Scientist: The starting design is a nanobody against FliS, a flagellar secretion chaperone from Zymomonas.

Target: MSYAPFSRAAARYRDVDLDSKVMNATPHGLISLLYEELIREFNVYRSALEQQDRERRYTAQQKIFNIIGNLESSLNFEKGGDVARSLFHSYAYIRQRFAQTLRTLDPEPLTEARKAVAELLSAWNEIGSQ

Starting binder: QLQLVESGGGLVQAGGSLRLSCTASGSSYLMGWFRQGPGKEREFVAVINFIGGRTYYVDSVKGRFTISRDNAKNTLYLQMNSLKSEDTAVYYCAARVLRPDTYEDYWGKGTRVTVSS

Here is the predicted structure of the unmutated complex.
Amino acid sequence: MSYAPFSRAAARYRDVDLDSKVMNATPHGLISLLYEELIREFNVYRSALEQQDRERRYTAQQKIFNIIGNLESSLNFEKGGDVARSLFHSYAYIRQRFAQTLRTLDPEPLTEARKAVAELLSAWNEIGSQ
Amino acid sequence: QLQLVESGGGLVQAGGSLRLSCTASGSSYLMGWFRQGPGKEREFVAVINFIGGRTYYVDSVKGRFTISRDNAKNTLYLQMNSLKSEDTAVYYCAARVLRPDTYEDYWGKGTRVTVSS
């Protein structure tokens, strides 16, 4: 049974600025927003690491994993073919590089992960514009 | 399949407080609380957008209820203060997960809150 509680909430609260965009995004548009937010959270993590702000760093870490989890759940291997397989490998790479930074506190692997997300965002937006 | 388990409901005197919890078995980007009072349709109470970080509340609970999330425990909370008899309801946790080309919405089984005068 499909029940859409958030669709009614979104309709009622359309005057909400940024949150309205998230609540009303198409699946393709939401993936773009997830990439943008992931880049922002990588920047927050790096800044918190440099400033030795453990609470802010941990909060960013949790948001990062949540975003990656949502991106992974969006993959459709049955219908997506080569695109879905390519995205799967990209997300695995992003996770691995970020996990390296978590383990070592070296920001360089996080920078590599962020670059990969930026490339995904650019490619993803080109597909949607067609 | 995302599973949501609510807890923390019970009987409380008007003016009192309760804290509801909802533990999720996986990731989601949008979570919220809904409630269904006696003889009423299910209504929205509060939502938190994990991507943007913002919260929103129905007007009748603003200033009294606080929605929050513990990222480490994958747990959603609803702190309910200054409870009124009108807050008596079954409270449901809900989550929205992004799936290929669509969204899927998941519900908990609910936890009952009874506010006595």

How does it sit?

Colleague: The model cannot place it reliably. All structures and outcomes here are computed predictions, not laboratory measurements. Numbering runs sequentially along each chain, without an antibody scheme.

Scientist: What does threonine in place of Tyr29, in the binder's CDR1 loop, do?

Colleague: It ranks worse, so the start remains the incumbent, our best so far. Neither has a reliable pose, so contacts cannot say why.

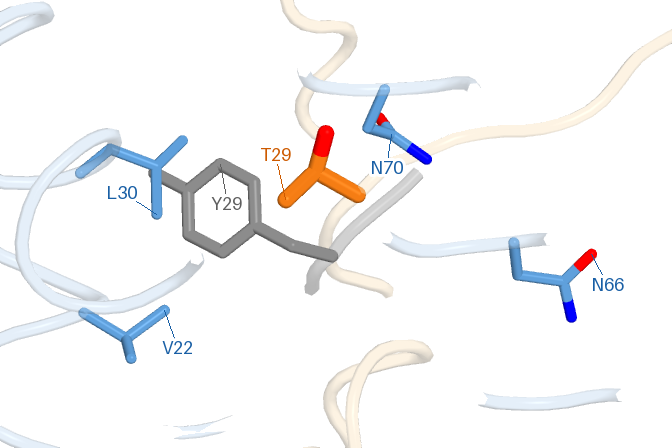
Threonine (orange, new) in place of Tyr29 (gray, old), with target Val22, Leu30, Asn66 and Asn70 in blue. Each close-up shows one of several predicted models, with close polar atoms joined by dashes; the text follows the consensus of the predictions, so the two can differ.

Scientist: And glutamine in place of Pro100, in CDR3?

Colleague: Predicted binding is essentially unchanged. The placement stays uncertain, and the edit is dropped.

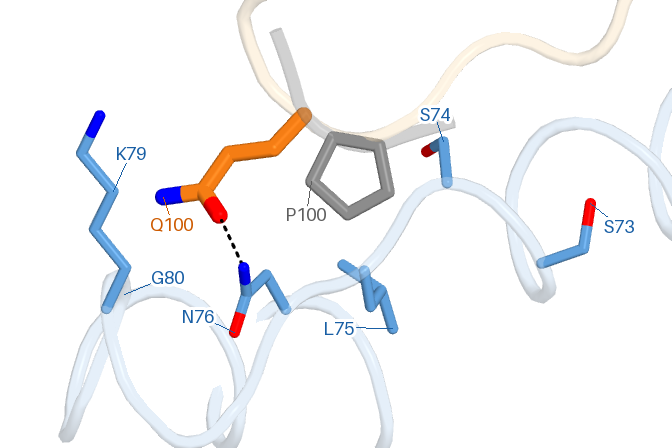
Glutamine in place of Pro100, with target Ser74, Leu75 and Asn76.

Scientist: Phenylalanine in place of Tyr103, in the same loop?

Colleague: Predicted binding is improved, making this variant the incumbent. A credible pose appears, with Phe103 against target Thr26, Pro27 and Leu30. Only a hydroxyl is removed, suggesting that this largely nonpolar patch prefers a plain ring.

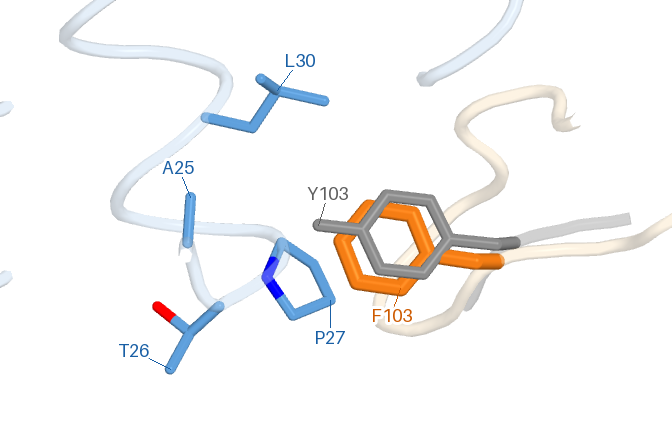
Phenylalanine in place of Tyr103, with target Thr26, Pro27 and Leu30.

Scientist: What about asparagine in place of Phe50 in CDR2, with aspartate in place of Arg96 in CDR3?

Colleague: That variant ranks far worse and is discarded. In the incumbent, Phe50 grazes target Asn66 and Arg96 rests on target Phe6; afterwards, the pose is uncertain. The lost ring, the reversed charge or both could be responsible.

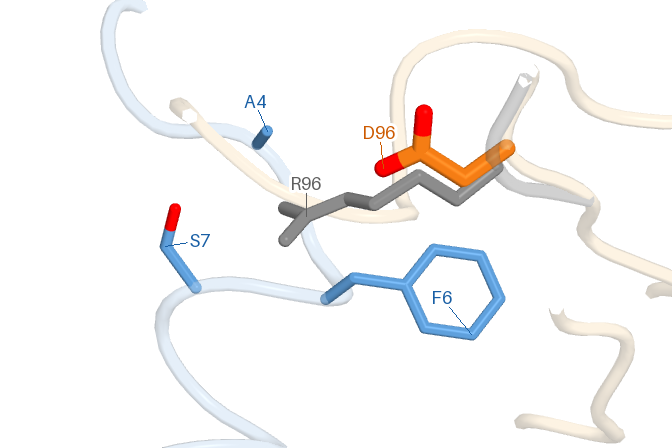
Aspartate in place of Arg96, laid onto the earlier design's pose, with target Ala4, Phe6 and Ser7.

Scientist: Leucine in place of both Val47, at the edge of CDR2, and Pro100?

Colleague: The modelled interaction gets much stronger, and both edits join the incumbent. Val47 lay against target Phe6, whereas Leu47 only brushes Phe6, Ala9 and Met23. Pro100 met target Ser74, Leu75 and Asn76; Leu100 trades Asn76 for Leu87 and forms a backbone-to-backbone hydrogen bond with Ser74.

Elsewhere, binder Arg99 gains a hydrogen bond to target Ser73's backbone and packing against Ser74. Binder Ile51 leaves target Leu30 and Glu37, and binder Ala72 leaves target Gln62.

Replacing proline frees a backbone NH, but glutamine offered that without benefit in the starting design, so leucine's nonpolar side chain may matter. Neither edit can be credited alone.

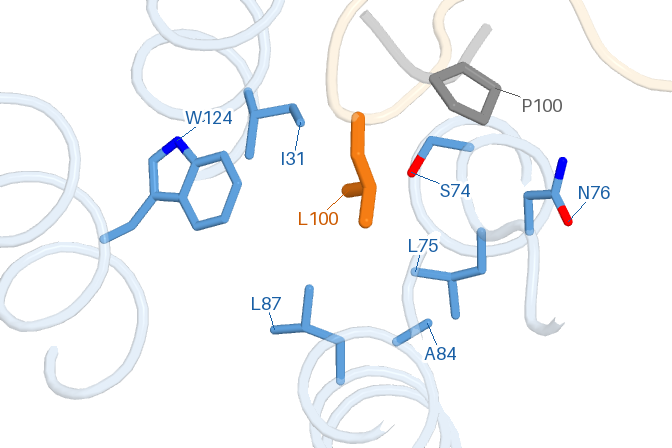
Leucine in place of Pro100, with target Ser74, Leu75, Asn76 and Leu87.

Scientist: How does threonine in place of Phe103 fare?

Colleague: It is predicted to bind more weakly, so phenylalanine stays. The ring covers target Ala25, Thr26, Pro27 and Leu30, while threonine scarcely reaches Leu30. Contacts shift elsewhere too, including loss of binder Arg54's backbone hydrogen bond to target Asp19. Taken with tyrosine, this suggests the position needs both bulk and nonpolarity.

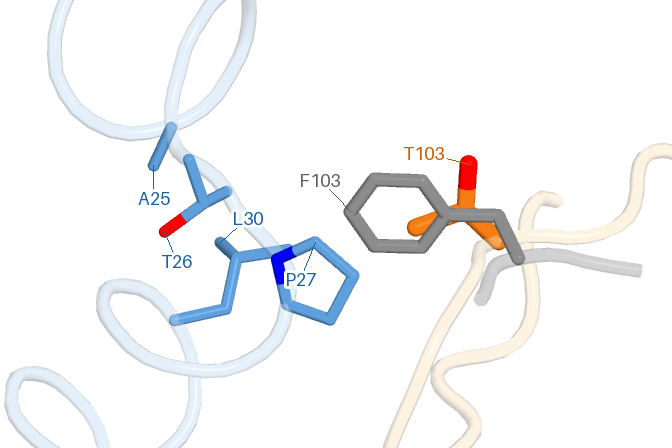
Threonine in place of Phe103, with target Ala25, Thr26, Pro27 and Leu30.

Scientist: Tyrosine in place of Leu98, also in CDR3?

Colleague: Predicted binding is sharply reduced, and the incumbent stands. Leu98 nestles among target Pro27, Leu30, Ile31 and Ser74; with tyrosine, the model finds no dependable placement. A larger, hydroxyl-tipped ring probably fits this mostly hydrophobic site poorly.

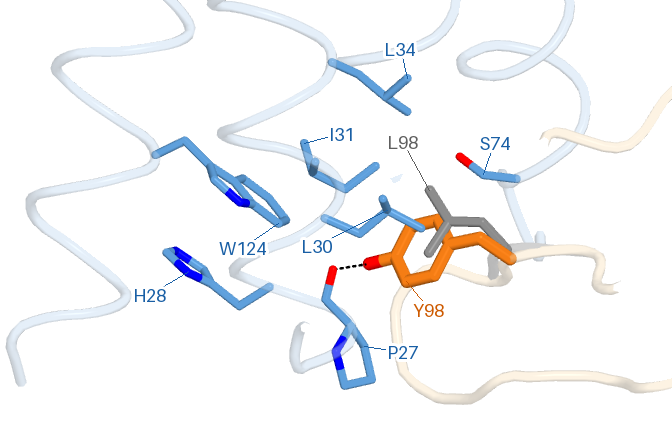
Tyrosine in place of Leu98, with target Pro27, Leu30, Ile31 and Ser74.

Scientist: What of valine in place of Ile51, in CDR2?

Colleague: It ranks worse and is dropped. Both side chains meet target Val22 and Leu34, but binder Arg54 loses its backbone hydrogen bond to target Asp19, and binder Arg99 comes off target Ser74. Having one carbon fewer may change how the binder seats.

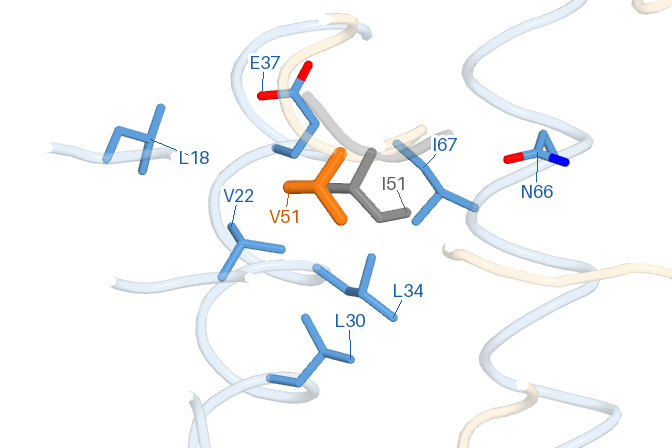
Valine in place of Ile51, with target Val22 and Leu34.

Scientist: And methionine in place of Leu47?

Colleague: It ranks about the same, so leucine remains. Methionine turns glancing contacts into packing against target Phe6, Ala9, Tyr13 and Met23, while binder Arg99 loses its packing on target Ser74. More contact here brings no net predicted gain.

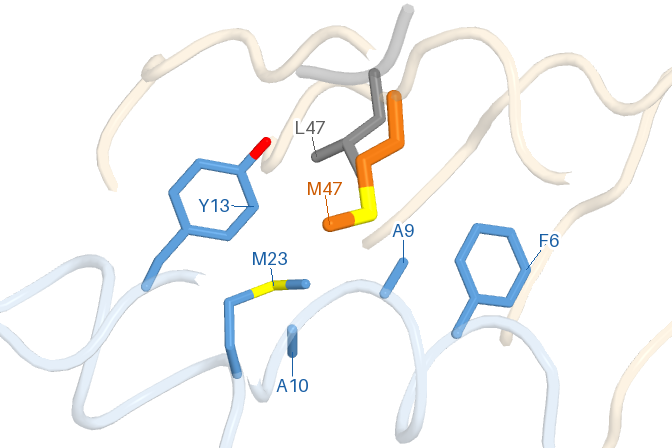
Methionine in place of Leu47, with target Phe6, Ala9, Tyr13 and Met23.

Scientist: Histidine in place of Arg54, in CDR2?

Colleague: The modelled interaction gets weaker, so arginine is kept. It lies against target Asp19, making a backbone hydrogen bond and a salt bridge. Histidine still touches and hydrogen-bonds to Asp19 but is mostly uncharged, so the missing salt bridge is a plausible cause.

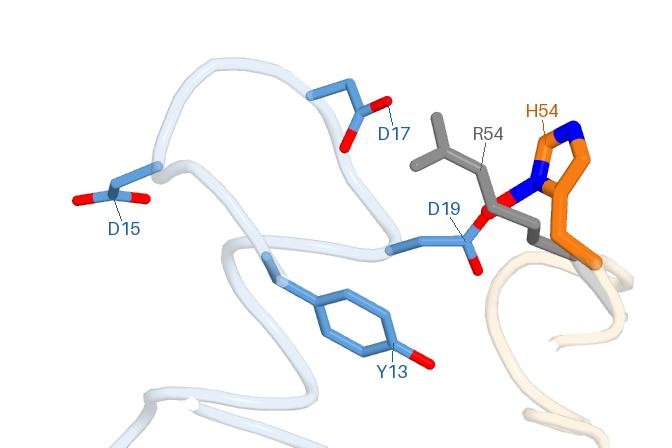
Histidine in place of Arg54, with target Asp15, Asp17 and Asp19.

Scientist: What happens with valine in place of Asp101, in CDR3?

Colleague: The variant is less likely to bind, by the model, and is set aside. Either residue only skims target Pro27, so the contacts don't explain it.

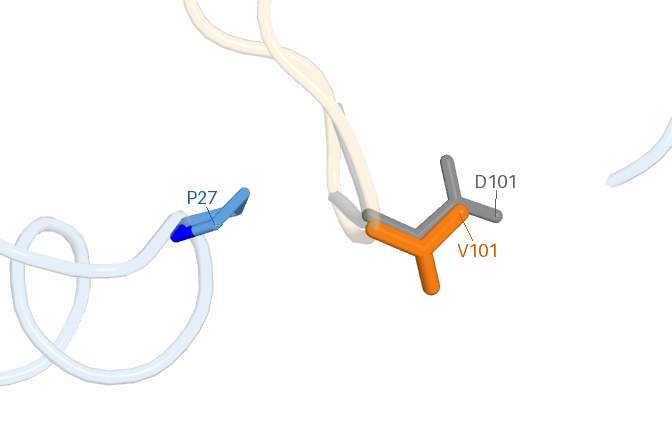
Valine in place of Asp101, with target Pro27.

Scientist: Methionine in place of Gly52, in CDR2?

Colleague: Predicted binding is reduced, and glycine stays. Glycine sits lightly by target Leu18 and Asp19, while methionine presses on Val22. Some packing appears elsewhere, but binder Asn49 and Arg54 each lose a hydrogen bond to target Asp19. The added side chain may distort the turn that positions them.

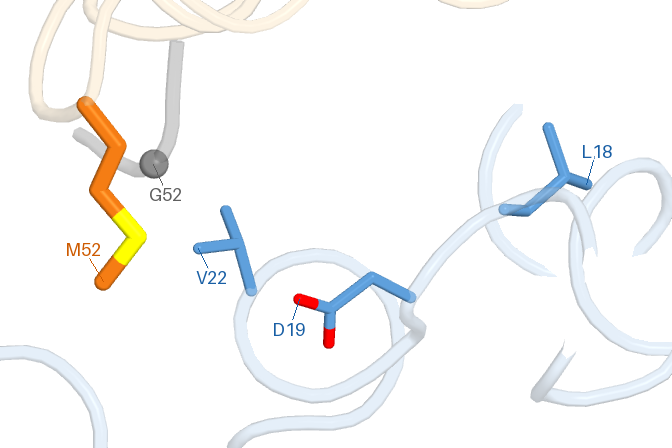
Methionine in place of Gly52, with target Leu18, Asp19 and Val22.

Scientist: How about phenylalanine in place of Asn49, in CDR2, with arginine in place of Leu98?

Colleague: That is predicted to bind far more weakly, and neither edit is kept. Asn49 hydrogen-bonds to target Asp19 and lies against Val22, while Leu98 occupies its hydrophobic site; the variant has no reliable pose. Phenylalanine's side chain cannot make that bond, and arginine brings charge to a nonpolar surface, so either could hurt.

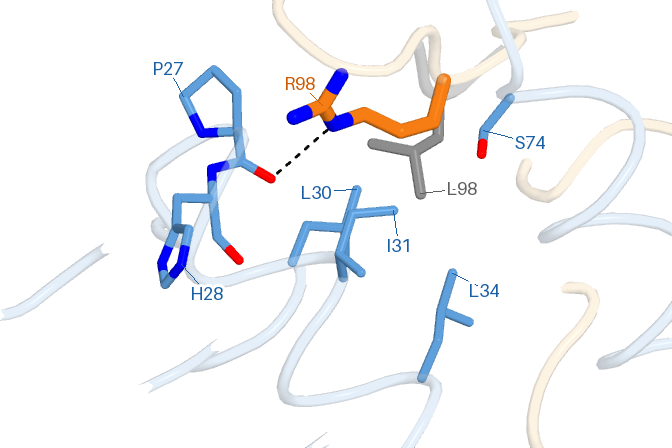
Arginine in place of Leu98, with target Pro27, Leu30, Ile31 and Ser74.

Scientist: Glutamine in place of Phe50, with tyrosine in place of Arg54?

Colleague: The pair ranks far worse, leaving the incumbent in place. Gln50 gains a backbone hydrogen bond to target Asn66, which phenylalanine only grazed. Tyr54 rests on target Val16 and Asp19 without arginine's salt bridge or backbone hydrogen bond. The histidine variant casts suspicion on losing arginine, though these edits aren't separated.

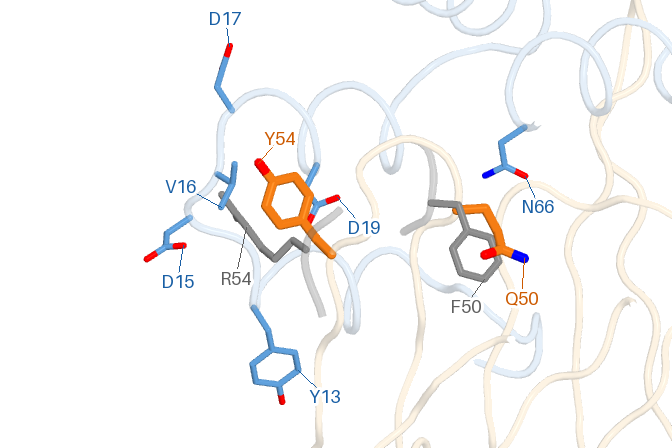
Tyrosine in place of Arg54 and glutamine in place of Phe50, with target Val16, Asp19 and Asn66.

Scientist: And leucine in place of Phe50?

Colleague: It is predicted to bind more tightly and becomes the incumbent. A faint contact with target Asn66 becomes a backbone hydrogen bond, although binder Arg99 loses its packing on target Ser74. A smaller side chain may let the backbone approach. The glutamine variant made that bond too, so it guarantees nothing by itself.

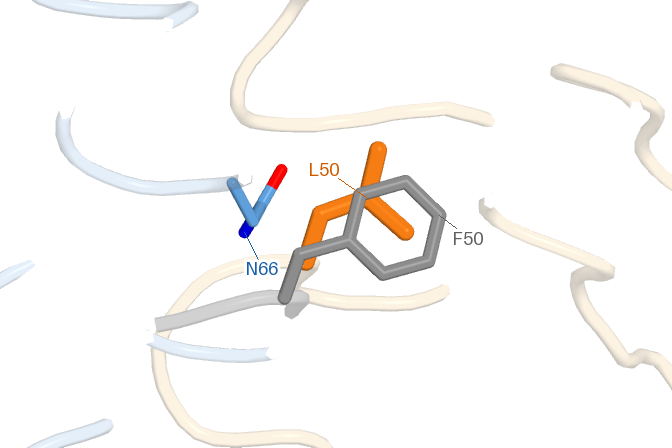
Leucine in place of Phe50, with target Asn66.

Scientist: Which design ranks best overall?

Colleague: That one, with leucine in place of Val47, Phe50 and Pro100, and phenylalanine in place of Tyr103. It ranks far better than the start, and its predicted interface is confident.

Its sequence: QLQLVESGGGLVQAGGSLRLSCTASGSSYLMGWFRQGPGKEREFVALINLIGGRTYYVDSVKGRFTISRDNAKNTLYLQMNSLKSEDTAVYYCAARVLRLDTFEDYWGKGTRVTVSS

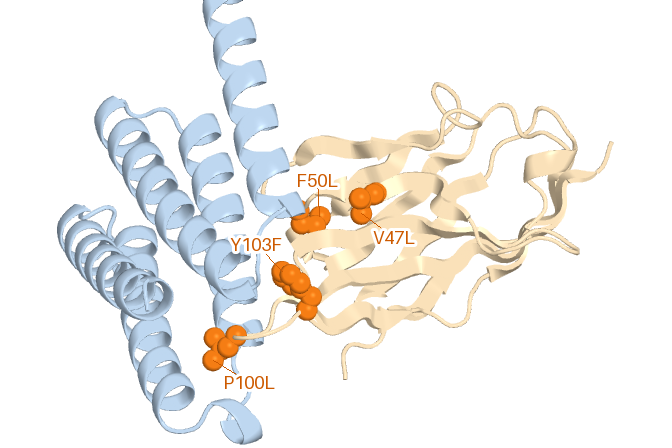
The whole final complex, target pale blue and binder pale orange, with side chains that differ from the start as orange spheres.

Scientist: So what does this target want from a binder?

Colleague: The predictions favor nonpolar side chains in CDR3: Leu98 and Phe103 around target Pro27 and Leu30, and Leu100 against target Leu75 and Leu87. Hydrogen bonds to the backbone of target Ser73 and Ser74 accompany that packing.

In CDR2, they favor polar Asn49 and positive Arg54 at target Asp19, Ile51 against target Val22 and Leu34, and leucine over phenylalanine at position 50. In CDR1, Tyr29 covers target Val22 and Leu30 and makes a backbone hydrogen bond to Asn70.

They disfavor tyrosine at binder position 98, tyrosine or threonine at 103, valine at 101, shrinking Tyr29 or Ile51, adding bulk at Gly52, and giving up Arg54's charge.